# Mutations in a minibinder against a cytidyltransferase-like protein

The target is a cytidyltransferase-like domain-containing protein from Emiliania huxleyi.

Target sequence: MEWPGSSAKKVLVSGCFDLLHSGHVEFFQEAATLGELYVRIGTSDNVQALKGRAPMYSDEERLFMVRQIKGVHNAALSVGSGRFDFVEDAKELRPDIYFVNDDASQLEERMSLFEKARFSRDRSET

Starting binder sequence: MKRIALMYIFYILSKGGFSKVVFISEPYEVELTSKKSRKKAVKVIEKARKVARKKGLRMNIVFVDVN

Computed backbone of the complex, before any changes:
């Protein structure tokens, strides 16, 4: 099955990525077939605030492990907070593709935030 | 200004550490600035999720900006 888009496109994924397993690796590799894969990882503090408990592994450990996965072009901790902590990163990154797992919650709102990230870039007077 | 994304659903067969995209849906056009359009897209995703789960497939949801 061929993807019709350009391999030069920026692909964004976001998540906690705690307790990394083969499903995460498959997800990243699937996303990487669509372009340059940028991963944004929720901080332990943000996950604690949202879910009432911290991830099992530290920010540094989760980031380190994600960076080792073949296909990941760039990975960083999200700079934002709240349920959609990746939005500030996305405004700067300007991804062409938002790649989402089938288990993602709040899909309607995620679509709106993808627009807002793109719209913030498009609001420039240039 | 309209902000259109094309939504694709990728259906994936995963076995023994190997995964393969076995089908990609037709694009579904989402007007990102319209809550009504986004809610319709969510219903499309929910229907696809039921089909995928019944067939033993995973799926990913891909939003491509076309503006």
């Amino acid at each position: 099955m061929e993807w019709p888009g350009s391999s030069a496109k920026k692909v964004l994924v976001s998540g906690c990525f705690d307790l990394l397993h083969s499903g995460h690796v498959e997800f990243f590799q699937e996303a990487a077939t669509l372009g340059e894969l940028y991963v944004r990882i929720g901080t332990s503090d943000n996950v604690q605030a949202l879910k009432g408990r911290a991830p099992m592994y530290s920010d540094e450990e989760r980031l380190f492990m994600v960076r080792q996965i073949k296909g990941v072009h760039n990975a960083a901790l999200s700079v934002g907070s709240g349920r959609f902590d990746f939005v500030e990163d996305a405004k700067e990154l300007r991804p062409d593709i938002y790649f989402v797992n089938d288990d993602a919650s709040q899909l309607e709102e995620r679509m709106s935030l993808f627009e807002k990230a793109r719209f913030s870039r498009d609001r420039s007077e240039t | 200004m309209k902000r259109i994304a094309l939504m694709y659903i990728f259906y994936i067969l995963s076995k023994g550490g190997f995964s393969k995209v076995v089908f990609i849906s037709e694009p579904y056009e989402v007007e990102l600035t319209s809550k009504k359009s986004r809610k319709k897209a969510v219903k499309v995703i929910e229907k696809a999720r039921k089909v995928a789960r019944k067939k033993g497939l995973r799926m990913n949801i891909v939003f491509v900006d076309v503006n």

All structures and binding effects described here are inferred by computation rather than observed in experiments.

1. By the model's reckoning, the variant with binder mutations L32→I and D65→E binds far more weakly than the starting design. Originally, loop residue L32 rests against target M111 and E115, while D65, in strand 4, pairs its backbone with target D96 and forms a salt bridge with target R118. Both substitutions are conservative, yet the variant has no reliable binding pose, and their effects cannot be separated. The starting design remains the working design.

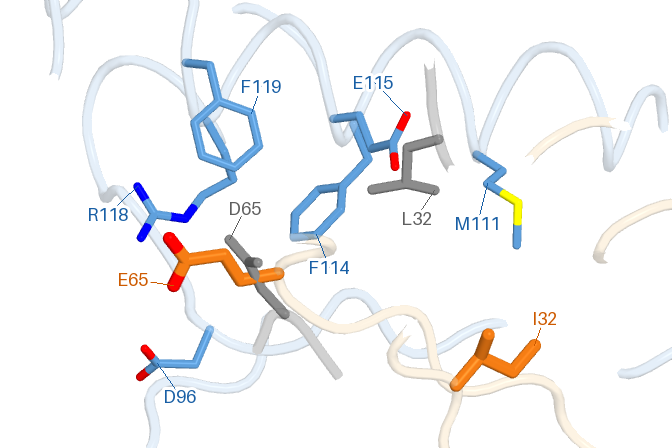
Binder D65→E and L32→I with target D96, M111, F114, E115, R118 and F119; old side chains are gray, new ones orange and target residues blue. Here and below, any dashes link polar atoms that lie close in one sampled model; some don't hold up in repeat predictions, and the text doesn't count them.

2. Predicted binding after I24→V, K39→Q and F63→R is far weaker, and the model cannot place the variant with confidence. Binder I24 contacts target M1, and K39 only grazes target E108. F63, in strand 4, lies against target Y98, V100, M111 and F114. A charge in that hydrophobic patch is the likeliest cause, though it is not tested alone.

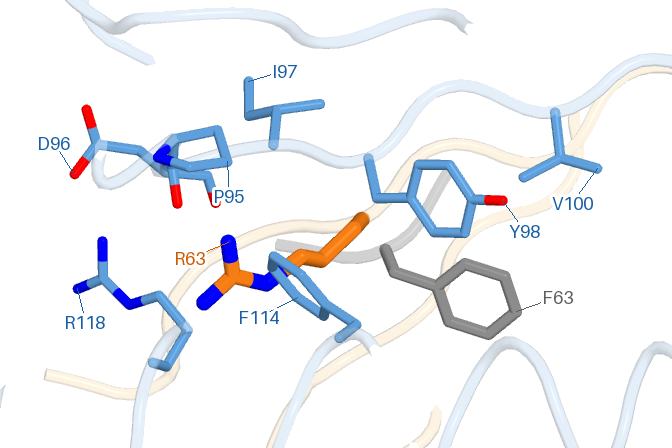
Binder F63→R, laid onto the earlier design's pose, with target Y98, V100 and F114.

3. The computed effect of S14→M and K35→E on binding is detrimental. In binder strand 1, methionine replaces a hydrogen bond to target E26 with simple contact. In the binder helix, E35 puts a negative charge near target E108, and binder R38 loses its hydrogen bond to that residue's backbone. Either mutation could suit this acidic surface poorly.

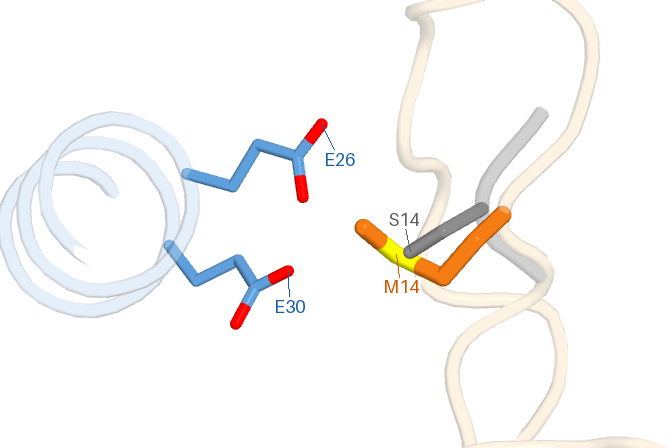
Binder S14→M with target E26 and E30.

4. The V21→A and R49→F variant is modelled as a weaker binder than the working design. The shorter alanine in strand 2 loses touch with target M1. Helix residue R49 donates a hydrogen bond to the backbone of target D102, whereas phenylalanine can only lean against that residue. Both losses may contribute.

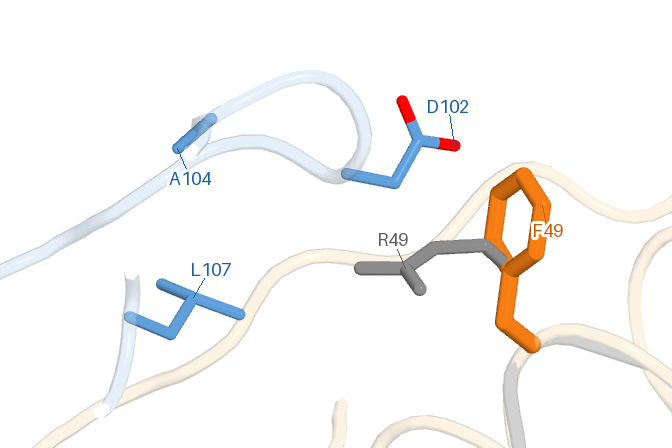
Binder R49→F with target D102, A104 and L107.

5. Binding after I61→W is predicted to be far weaker. Binder I61, in strand 4, shares backbone hydrogen bonding with target V100 and rests its side chain on target L107. No dependable pose emerges with tryptophan, which suggests that the large ring does not fit beside the paired strands.

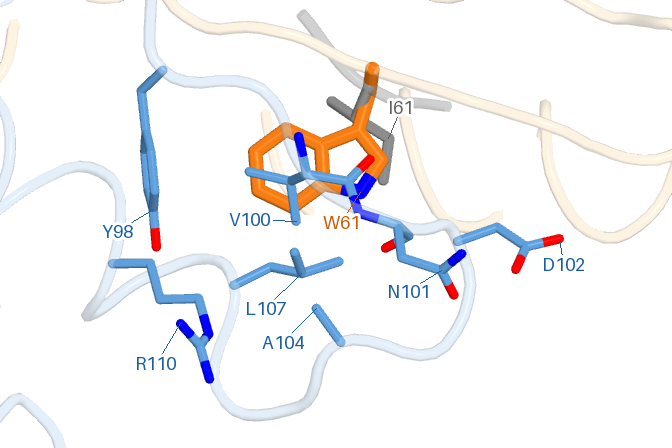
Binder I61→W, laid onto the earlier design's pose, with target V100, D102 and L107.

6. The modelled effect of I12→V and F18→Q is favorable. In strand 1, valine keeps isoleucine's contact with target E30. In strand 2, F18 only brushes target E26, while Q18 gains a backbone hydrogen bond with it. A polar residue may suit this acidic neighborhood, but neither mutation is isolated. Both enter the working design.

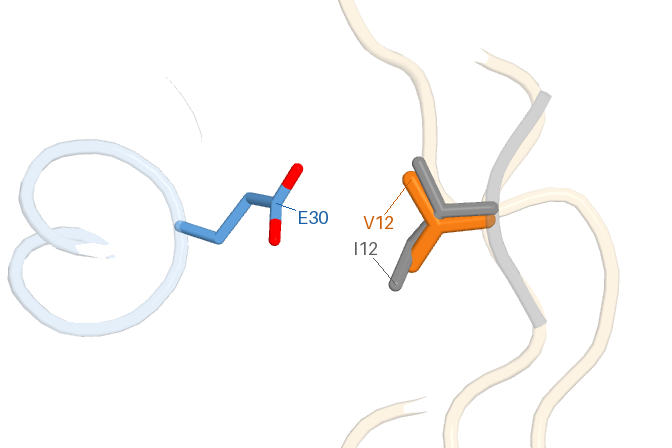
Binder I12→V with target E30.

7. By the model's reckoning, the Y8→E variant is a weaker binder than the working design. Binder Y8, in strand 1, lies against target W3, and glutamate does not hold that contact. Binder F10 and V64 also lose W3, and I24 loses target M1. The aromatic ring probably helps to seat the target's N-terminal segment.

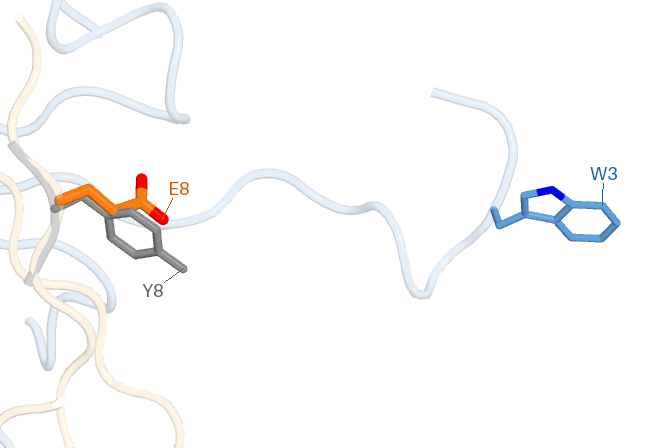
Binder Y8→E with target W3.

8. Predicted binding after A41→G and R58→N is weaker. Glycine removes the helix's methyl group from target M111 and may also loosen the helix. Neutral asparagine, in strand 4, cannot replace the salt bridges from R58 to target E26 and E30. Contacts also shift near the binder's N terminus, so the cause may be mixed.

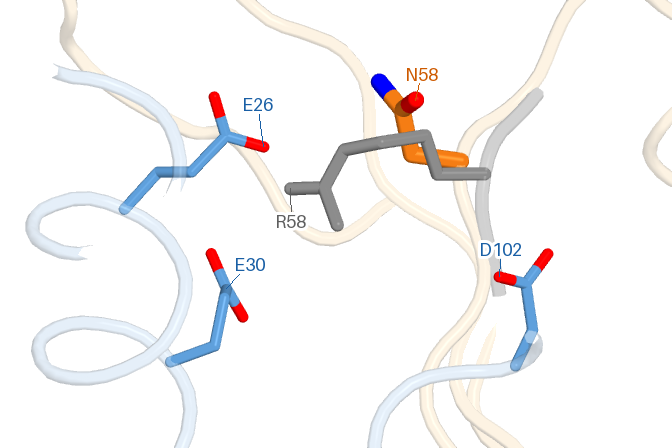
Binder R58→N with target E26, E30 and D102.

9. The effect of R58→D on binding is computed to be detrimental. Aspartate gives up the same salt bridges and brings a negative charge close to target E26 and E30, while the binder's N-terminal contacts again rearrange. This single mutation supports the inference that the glutamate pair favors a positive partner.

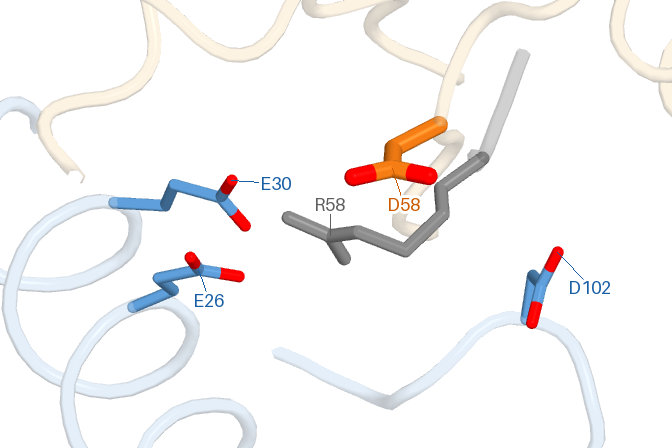
Binder R58→D with target E26, E30 and D102.

10. The model rates the T33→S variant about as good a binder as the working design. Loop residue T33 sits against target E115, which serine, lacking a methyl group, scarcely reaches. That contact appears to matter little, and the mutation is not kept.

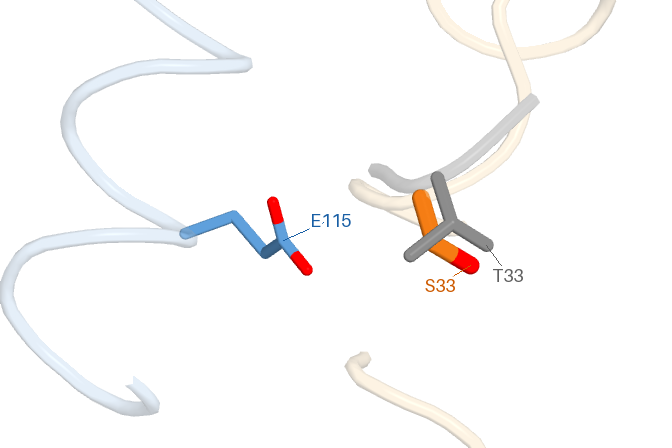
Binder T33→S with target E115.

11. Binding after K39→I and V62→E is expected to be far weaker, with no trustworthy pose. Binder K39 is marginal to the interface, but V62, in strand 4, nestles against target L34 and F99. Burying a carboxylate there is a plausible cause, although K39 is also replaced in round 2 and cannot be excluded.

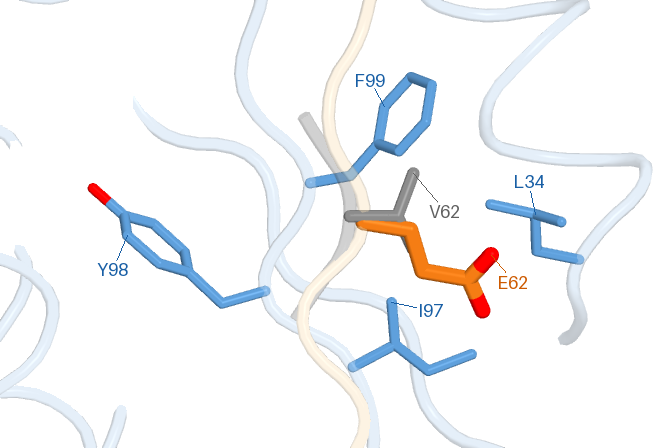
Binder V62→E with target L34 and F99.

12. The predicted effect of F23→Y is roughly neutral. With the added hydroxyl, this strand 2 residue makes only faint contact with target M1, and binder M59 loses a backbone hydrogen bond to target D102. Neither seems decisive, and F23 stays.

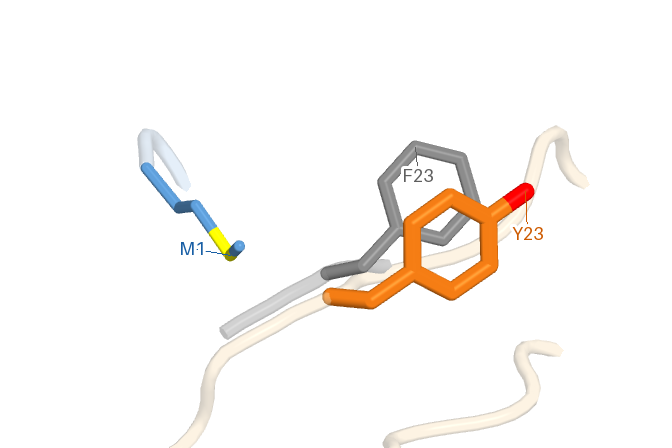
Binder F23→Y with target M1.

13. By the model's reckoning, the Q18→K, V62→I and N67→Y variant binds more weakly than the working design. Binder K18 lacks the backbone hydrogen bond with target E26, and M59 loses its bond to target D102. I62 retains target L34 and F99 and adds W3, while terminal residue 67 hardly meets target R118 in either form. The lost bonds may outweigh the added contact.

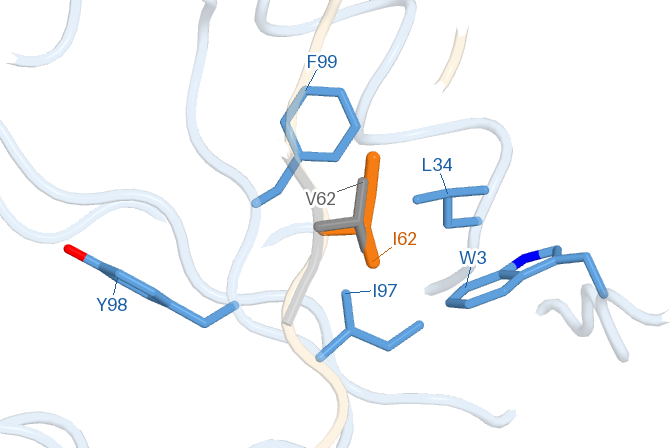
Binder V62→I with target W3, L34 and F99.

14. Predicted binding after D65→F is stronger. Phenylalanine gives up the salt bridge with target R118 but still touches that residue and F114, and it keeps the backbone pairing with target D96. It also reaches target P95 and Y98. A broad ring seems to serve this largely hydrophobic patch better than a charge does. F65 joins the working design.

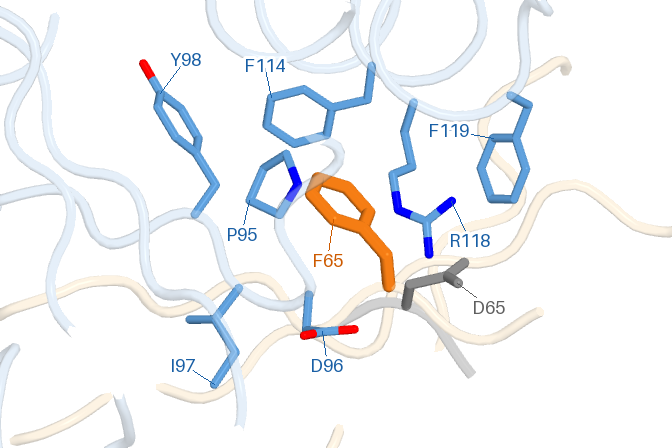
Binder D65→F with target P95, D96, Y98, F114 and R118.

15. The computed effect of V42→H and F65→M is severely detrimental. In the helix, histidine loses valine's contacts with target L107 and E108. Methionine preserves the backbone pairing with target D96 but no longer covers target P95, Y98 or F114. Each mutation gives up hydrophobic contact, so neither can be singled out.

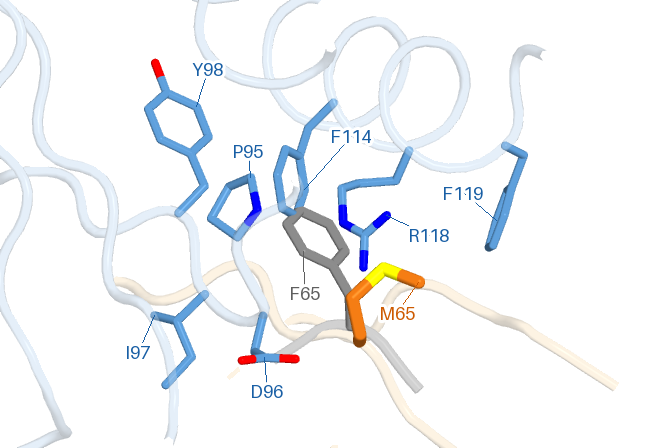
Binder F65→M with target P95, D96, Y98 and F114.

16. The R3→K variant is modelled as binding about as well as the working design. In the binder's N-terminal loop, lysine reproduces arginine's contacts with target E115 and F119, including the salt bridge to E115. Either long, basic side chain appears adequate, and R3 stays in this round.

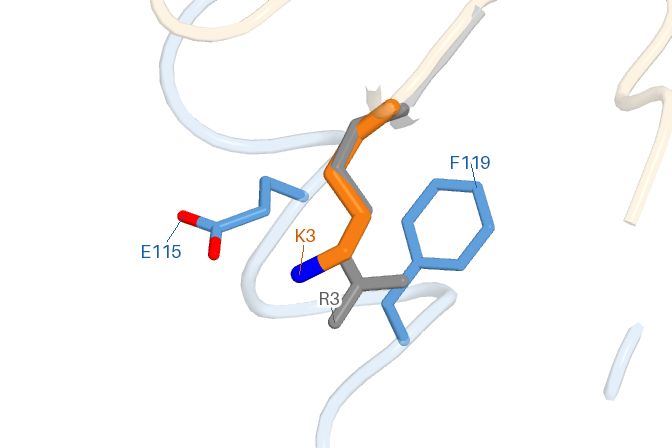
Binder R3→K with target E115 and F119.

17. Binding after I4→L, Y8→H and R58→H is predicted to be far weaker. Binder residue 4 only skims target F119 before and after. H8 keeps target W3 but loses M1, and H58, which is mostly uncharged, forms neither salt bridge with target E26 and E30. That loss agrees with round 9, though the other mutations may add to it.

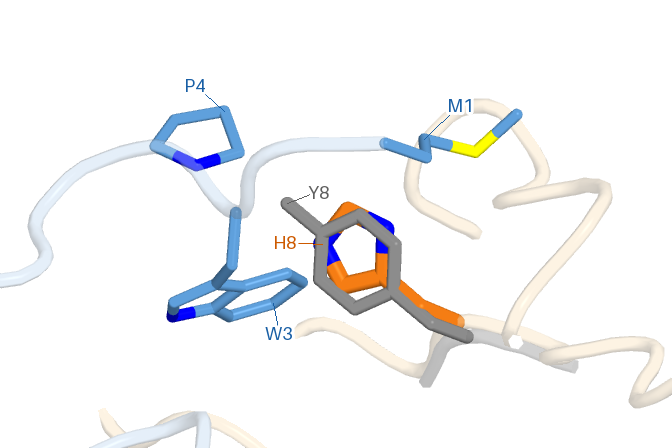
Binder Y8→H with target M1, W3 and P4.

18. The modelled effect of R3→K, F10→Q and V44→L is favorable. Binder K3 still lies against target E115 and F119, here without the salt bridge. Q10, in strand 1, keeps target F99 but loses W3 and L34, and helix residue 44 has no lasting target contact in either form. The contacts do not explain the gain. Since R3→K alone is about neutral, the other mutations or the combination presumably account for it. All three are carried forward.

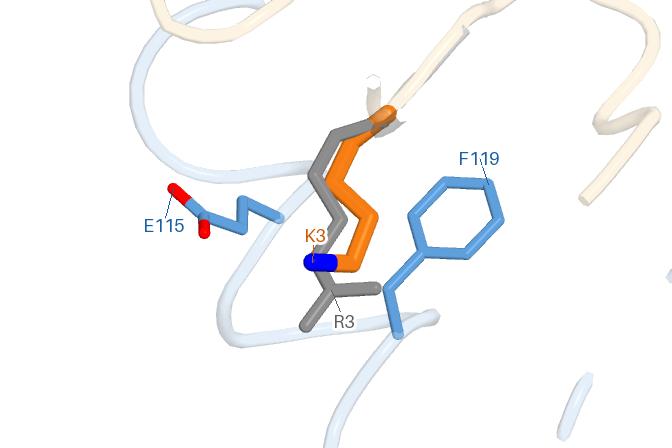
Binder R3→K with target E115 and F119.

19. By the model's reckoning, the S14→E, L32→I and N60→T variant is a far weaker binder than the working design. Binder E14 replaces a hydrogen bond to target E26 with a like charge nearby. I32 keeps target F114 but trades F119 for E115, while T60, in strand 4, preserves contact with target F27 and F99 and the hydrogen bond to target E30. Repulsion is a plausible cause, but L32→I also features in round 1 and remains suspect.

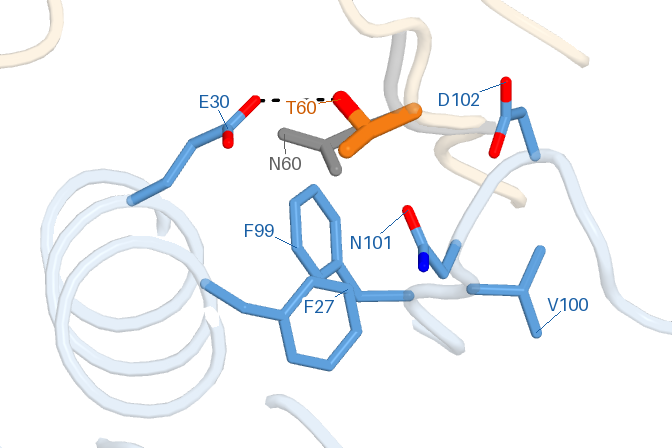
Binder N60→T with target F27, E30 and F99.

The best design overall comes from round 18 and carries R3→K, F10→Q, I12→V, F18→Q, V44→L and D65→F. It is predicted to bind far better than the starting design, with a confidently modelled interface.

Final binder sequence: MKKIALMYIQYVLSKGGQSKVVFISEPYEVELTSKKSRKKAVKLIEKARKVARKKGLRMNIVFVFVN

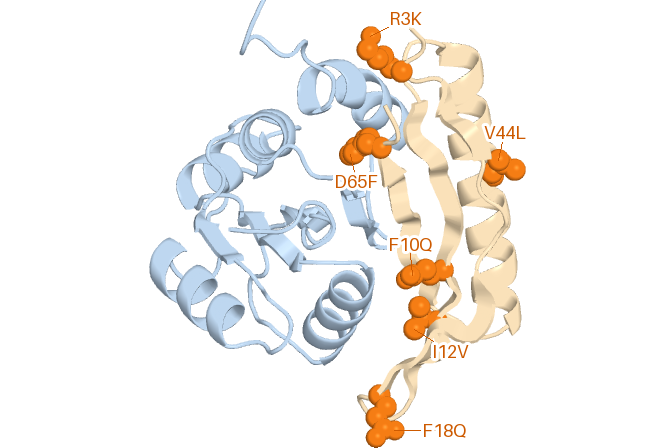
The whole final complex, with the target pale blue, the binder pale orange and side chains that differ from the start as orange spheres.

The predictions favor a binder whose strand 4 pairs, through the backbones of residues 59, 61, 63 and 65, with target D102, V100, Y98 and D96. This strand does best with isoleucine at 61, valine at 62 against target L34 and F99, and phenylalanines at 63 and 65 against target Y98 and F114. On the binder helix, A41, V42 and I45 supply compact hydrophobic cover for target L107 and M111, while R38 pairs with target E108 and R49 bonds to the target backbone at D102.

At target E26 and E30, the predictions favor arginine at binder position 58, with hydrogen-bonding partners at 14, 19 and 60. They also favor tyrosine over glutamate at 8, and accept either arginine or lysine at 3. They argue against tryptophan at 61 and acidic residues facing the target's glutamates. Charges at 62 or 63 and isoleucine at 32 also look unfavorable, although that evidence comes only from combined mutations.